# An antibody Fv against 2-phospho-L-lactate guanylyltransferase

The target is 2-phospho-L-lactate guanylyltransferase from Actinomycetes, possibly a single domain of it: MQGTVYTFETDSREGVVLLDDGSPVPFDAAAFDAGGMRFLRPGQRVRMTLDPAGGRVVLVTLHTLPDPLR

The starting Fv, numbered sequentially along its heavy (H:) and light (L:) chains: VH: QVQLQQSGPRLVRPSQTLSLTCAISGDSVSSERSEWSWIRQSPSRGLEWLGRTFFDGEWDDDYAVSVKSRITVNPDTSRNQFTLQLNSVTPEDTALYYCARDDTRSPRELTPLVYWGQGTLVTVSS VL: QSALTQPASVSGSPGQSITISCTGTSSDIGLWVFLSWYQQHPDKAPKVLLYEVSKRPSGVSSRFSGSKSGNTASLTISGLQAEDQADYHCSSVDSDGNVVFGGGTKLTVL

Structure prediction before any mutation:
Amino acid sequence: MQGTVYTFETDSREGVVLLDDGSPVPFDAAAFDAGGMRFLRPGQRVRMTLDPAGGRVVLVTLHTLPDPLR
Amino acid sequence: QVQLQQSGPRLVRPSQTLSLTCAISGDSVSSERSEWSWIRQSPSRGLEWLGRTFFDGEWDDDYAVSVKSRITVNPDTSRNQFTLQLNSVTPEDTALYYCARDDTRSPRELTPLVYWGQGTLVTVSS
Amino acid sequence: QSALTQPASVSGSPGQSITISCTGTSSDIGLWVFLSWYQQHPDKAPKVLLYEVSKRPSGVSSRFSGSKSGNTASLTISGLQAEDQADYHCSSVDSDGNVVFGGGTKLTVL
């Protein structure tokens, strides 16, 4: 799923993505670290991958980047 | 109180490098909550954001596509300032140049471009 | 060519309300969520009036308000005063998080 970064806290590496309807989707440091970025900036387009079982965000990265190898 | 003081030449010849300096008081150029931008203004193009430098554990930068091949924005932690270098200037680079601080990385408030320098009119002419 | 389009000029009489538009061609939510307005008097740097469409920083008069409908953001100045005569710029960020500006609007108070 895709969205736009609303917030990113550099110390905790957590943040919020807005979906195109404005719905906020939080992500944690593990999801951010999986995406291979050093930081995210408000306004950046990102894509997110959810955990199949629970709907948690497990990856957030720039929408143009491929998934990191498993 | 944060203040930005600009300095640099007001006349630059075509093909030369435009260099401007922005000295910072009341904050540190290496503050992880702040980003340091250059913006210019001309009658034909209005306000144009040129680029930024910022510290997030290491130094990083972003540049506007229109100037990306010619611009460098450099921090100087020892003098608490940052500089603009714009290479290979033409008369189209004639503008009023501003430095500015951007607080958009704050997690609770995204108030952009609150602090600006006084402006430096740079003329590019033979 | 700017991603944000403003009228070149608007005018109004003291006491009236006026509206300055800022129209974008993108439906990207980031363009609108981070939309800001700046006031610029002659020979001075721009000053932020609004951010995130309608939020006012401390010290900005409640006569300045912002809204958005579709692909157009609006700055409304109520109770127009002579000192409101200035240039007004809308601004936002693109999909890389880089700053973009509208072309600017000159407001004349008649």

All structures and binding outcomes here are predictions, and none has been checked by experiment.

## Target R41 and the light-chain loops

Does H:E35F + L:S95I + L:G97E reduce predicted binding to the target?

Yes, sharply, so the starting design remains the current lead. In that design, H:E35 forms a salt bridge with target R41, L:S95 makes a backbone hydrogen bond with target R45, and L:G97 grazes the target's R41–Q44 stretch. The candidate cannot be placed reliably on the target. Losing the acid beside R41 is one plausible cause.

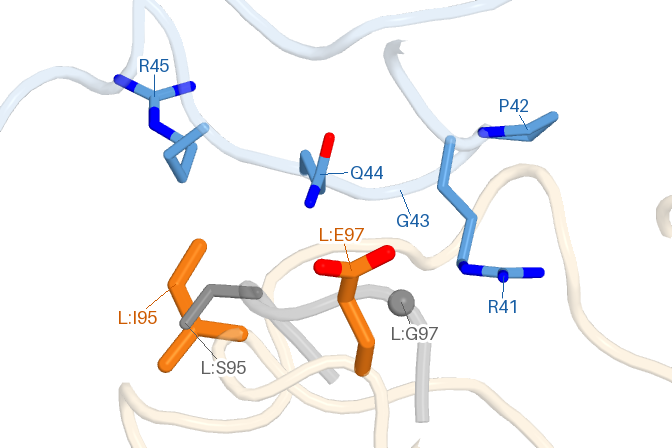
L:S95I + L:G97E is overlaid on the earlier pose beside target R41–R45, with old side chains gray, new ones orange and target residues blue. Each close-up shows one of several predicted models, with close polar atoms joined by dashes; the text goes by what most predictions agree on, which may be fewer bonds.

Is predicted binding worse or better with L:F34R + L:E52Y + L:V93L?

Much worse. In the current lead, L:F34 rests against target Y6, P42 and G43, L:E52 hydrogen-bonds to Y6, and L:V93 brushes P42 and G43. No dependable binding mode emerges, perhaps because two partners of Y6 change at once.

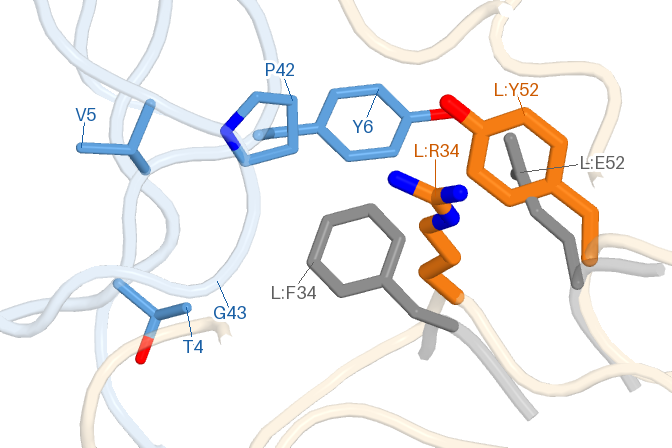
L:F34R + L:E52Y is overlaid on the earlier pose near target Y6, P42 and G43.

Would H:E35D + L:D96T + L:G97A be expected to mature affinity?

Yes, predicted affinity rises, and this candidate becomes the current lead. The shorter H:D35 keeps the salt bridge to target R41, while L:T96 only skims target Q44. L:A97 now packs against target R41 and G43. Its methyl group may fill a small gap, though no substitution can be credited alone.

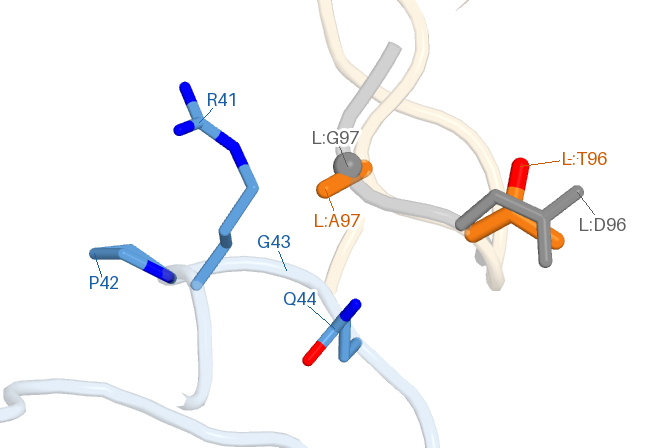
L:G97A + L:D96T is shown with target R41, P42, G43 and Q44.

Does H:D35Y + L:V33A + L:A97G reduce modelled binding?

Yes, greatly. The substitutions remove the acid paired with target R41, trim the valine lying against target Y6 and L18, and take away the methyl beside R41 and G43. The resulting complex is too uncertain to show which loss matters most.

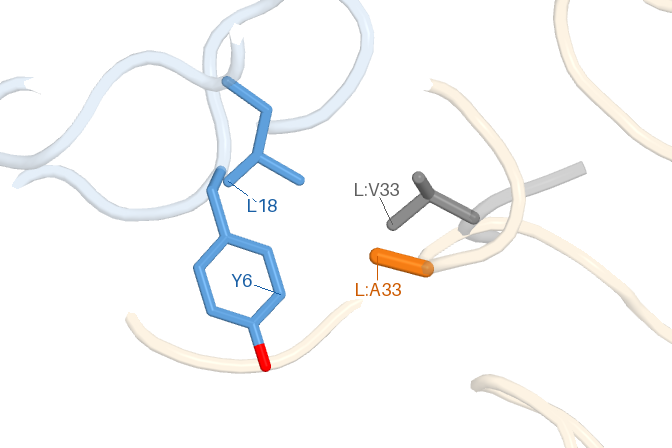
L:V33A is shown with target Y6 and L18.

## Around target Y6, E9 and D11

Is computed binding worse or better with H:P107V + L:V33A?

Neither; it is about the same, and the current lead stays. H:P107 packs against target E9, whereas the valine merely grazes target T7. L:A33 loses target Y6 and keeps only a faint contact with L18. Elsewhere, H:D56 gains a backbone hydrogen bond to target R38. Either the lost packing matters little or that bond compensates.

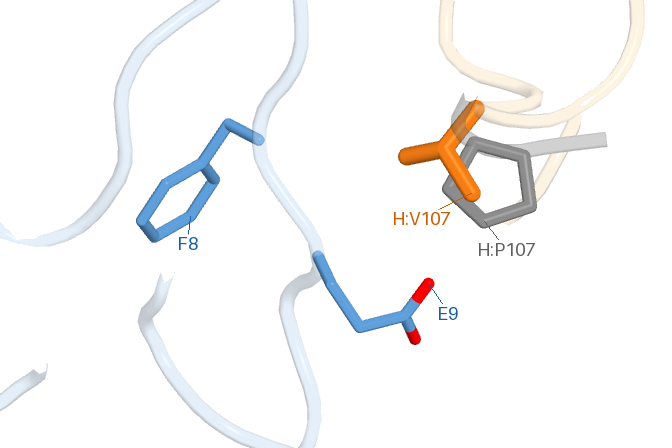
H:P107V is shown with target F8 and E9.

Would H:R33Y + H:D35G count as affinity-maturing in the predictions?

No, predicted affinity erodes severely. H:R33 hardly reaches target D11 in the current lead, but H:D35 pairs with target R41, which glycine has no side chain to do. That loss is the likelier cause, although the candidate gives no trustworthy structure to check.

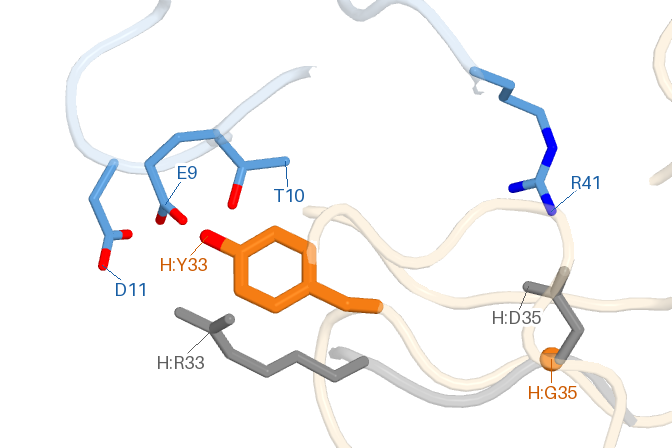
H:R33Y + H:D35G is overlaid on the earlier pose near target E9, D11 and R41.

Does H:R52Q + L:F34W reduce predicted binding?

Yes, by a wide margin. H:R52 packs against target R41 despite their shared positive charge, and L:F34 covers target Y6, P42 and G43. The candidate's placement is unresolved. Arginines can stack when nearby acids offset their charge, so glutamine may forfeit useful packing, while tryptophan may be too bulky for its site.

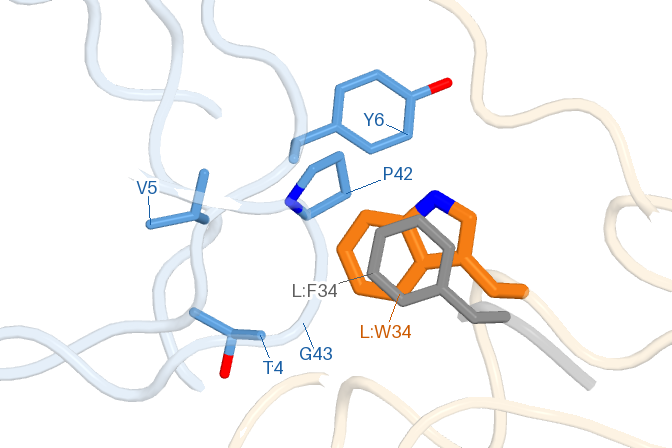
L:F34W is shown with target T4, Y6, P42 and G43.

Is modelled binding worse or better with H:L110R + H:T111R?

Better, and both substitutions join the current lead. H:L110 touches target Y6 and P42 in the starting design but has no stable contact by this stage. H:R110 both packs against Y6 and hydrogen-bonds to it, as a long side chain with a polar tip can. Neither H:T111 nor H:R111 holds a steady contact, so H:R110 is the likelier contributor, though it is not tested alone.

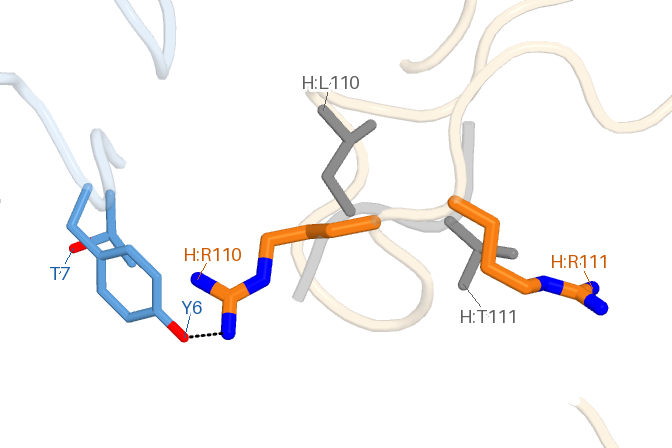
H:L110R + H:T111R is shown with target Y6 and T7.

## CDR-H2 and the target's R38–R41 loop

Would H:R52E + H:D56Q + H:R105M be predicted to mature affinity?

No, computed affinity falls steeply. H:R52 and H:R105 both lie against target R41, and neither replacement keeps a stable contact. The binder shifts, and H:Q56 trades the aspartate's salt bridge with target R38 for packing on M37 and hydrogen bonds to Q44 and the F39 backbone. H:E58 also loses its bridge to R38, and L:S95 its bond to target R45. Removing apparent charge clashes seems to cost more here than it returns.

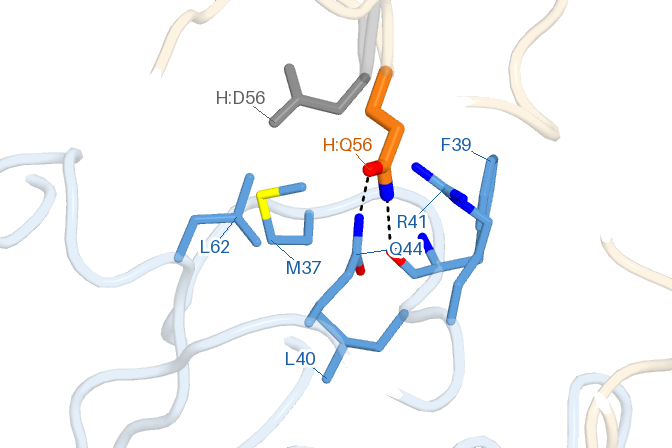
H:D56Q is shown near target M37, F39 and Q44, with the old binder overlaid on the new pose.

Does H:R52Q + H:R110L + L:A97T reduce computed binding?

Yes, heavily. The candidate replaces the arginines that meet target R41 and Y6, and puts a branched side chain where L:A97 fits against target R41, G43 and Q44. No convincing complex results, so lost contacts and crowding both remain possible explanations.

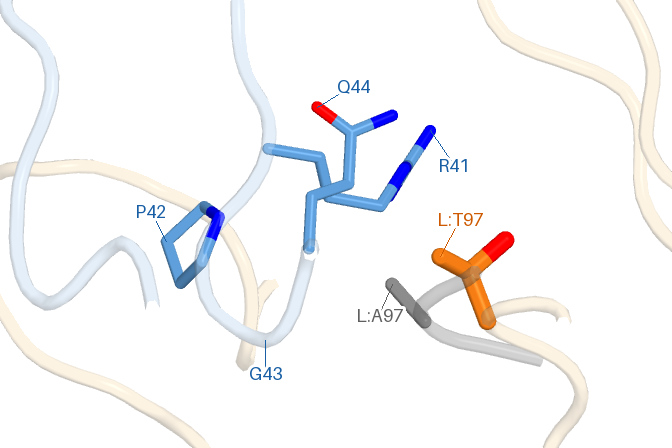
L:A97T is overlaid on the earlier pose beside target R41–Q44.

Is predicted binding worse or better with H:D56R + H:R105M?

Worse. H:D56 pairs with target R38 and leans on F39, whereas arginine loses both contacts and brings a positive charge near target R41. H:M105 packs against target P42 instead of R41, and L:A97 loses target Q44. The charge reversal probably suits this basic loop poorly.

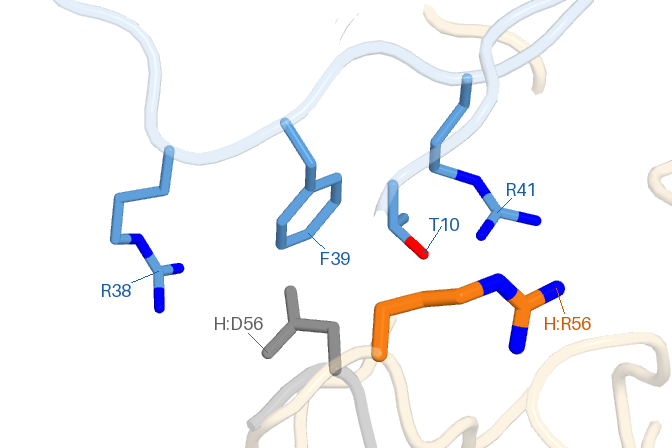
H:D56R is shown with target R38, F39 and R41.

Would H:F54Y + L:G30L + L:T96A be an affinity-maturing change as modelled?

No, predicted affinity drops far. The substituted residues' contacts do not explain it: H:Y54 still rests on target F39, and L:L30 and L:A96 graze target T4 and Q44 as their predecessors do. The harm may be indirect, since H:D56 moves its packing from target F39 to T10, and L:F34 loses target Y6 while gaining T4.

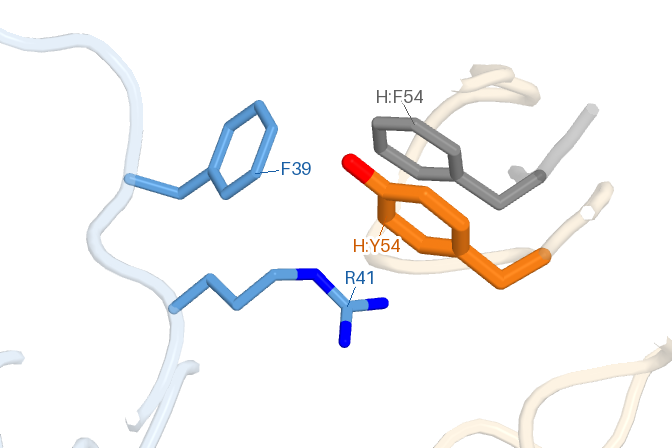
H:F54Y is shown with target F39 and R41.

## CDR-H1, CDR-L1 and CDR-L3

Does H:D35K + L:T96S reduce predicted binding?

Yes, drastically. Lysine puts a positive charge where H:D35 pairs with target R41, while serine is a mild change at a position that only skims target Q44. Repulsion is the natural inference, although no reliable structure confirms it.

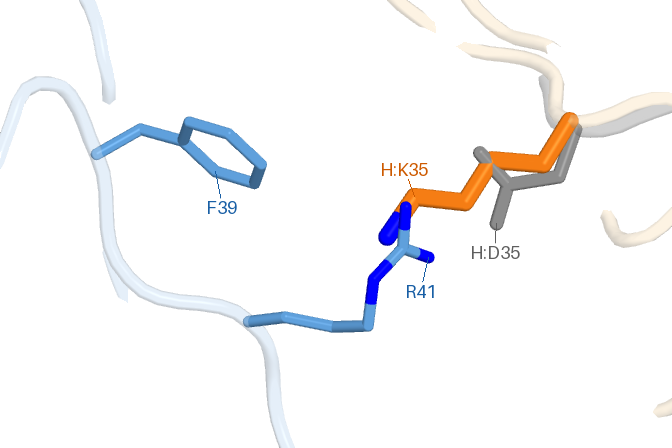
H:D35K is overlaid on the earlier pose near target F39 and R41.

Is computed binding worse or better with H:D35Y + L:I29M?

Far worse. L:M29 packs against target D20 just as isoleucine does, but H:Y35 loses the salt bridge and only brushes target R41 and P42. H:R52 and H:R105 also lose their packing on R41. New packing by H:F54 on R41 and H:D60 on target F39 apparently cannot make up for this.

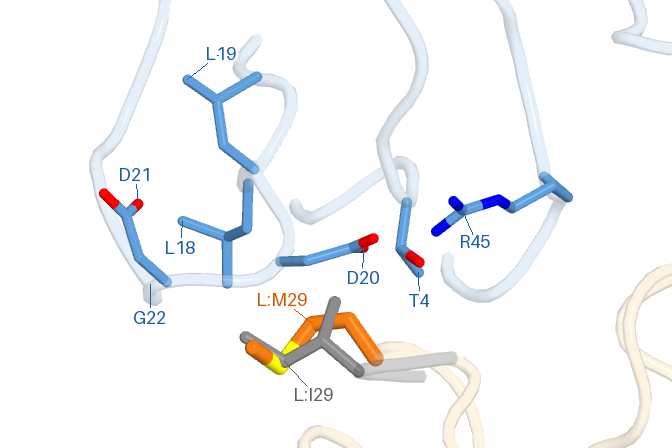
L:I29M is shown with target T4, L18, D20 and R45.

Would L:L31H + L:W32Q + L:S95D be expected to mature affinity?

Yes, modelled affinity improves, and the candidate becomes the current lead. Two hydrophobic residues without stable contacts give way to polar ones: L:H31 makes a backbone hydrogen bond to target T4, and L:Q32 bonds to the backbone of target G43. L:D95 keeps the backbone bond with target R45 and adds packing on R45 and H63. L:V93 settles against G43, while L:I29 leaves target D20. The added hydrogen bonds and packing plausibly outweigh that loss.

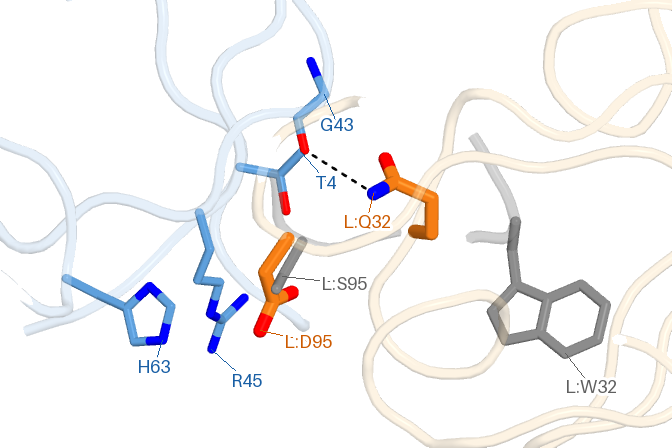
L:S95D + L:W32Q is shown with target T4, G43, R45 and H63.

## The whole interface

This last candidate is the best overall, with a confidently modelled interface and far better predicted binding than the start. It carries H:E35D + H:L110R + H:T111R + L:L31H + L:W32Q + L:S95D + L:D96T + L:G97A.

Its sequence: VH: QVQLQQSGPRLVRPSQTLSLTCAISGDSVSSERSDWSWIRQSPSRGLEWLGRTFFDGEWDDDYAVSVKSRITVNPDTSRNQFTLQLNSVTPEDTALYYCARDDTRSPRERRPLVYWGQGTLVTVSS VL: QSALTQPASVSGSPGQSITISCTGTSSDIGHQVFLSWYQQHPDKAPKVLLYEVSKRPSGVSSRFSGSKSGNTASLTISGLQAEDQADYHCSSVDDTANVVFGGGTKLTVL

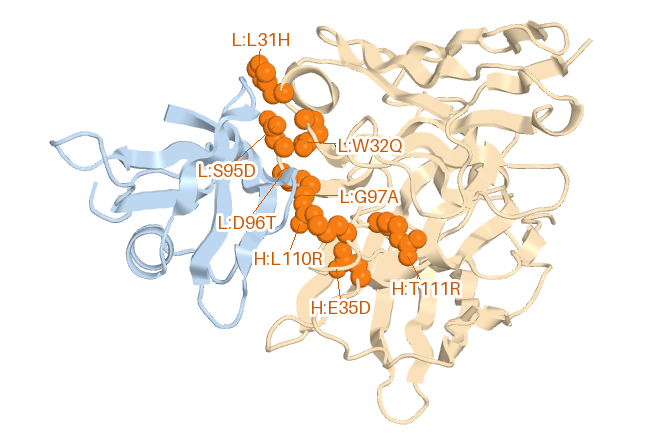
The final complex is shown with the target pale blue, the binder pale orange and side chains that differ from the start as orange spheres.

Because substitutions always come in groups, preferences at single positions are inferences. The predictions favor acids facing the target's basic loop: H:D35 and H:D62 at R41, and H:D56, H:E58 and H:D60 at R38. They also favor keeping H:R52 against target R41 despite the like charge, and H:F54 against F39.

Around target Y6, they favor aromatic packing from L:F34 and hydrogen bonds from L:E52 and H:R110. Near target T4 and G43–R45, they favor polar L:H31, L:Q32 and L:D95, alongside a small alanine at L:97.

The predictions argue against any aromatic, glycine or lysine in place of the acid at H:35, since every such candidate fares far worse. They also disfavor candidates that remove the acid at H:56, replace H:R52, H:F54, H:R105 or L:F34, or enlarge L:97 beyond alanine.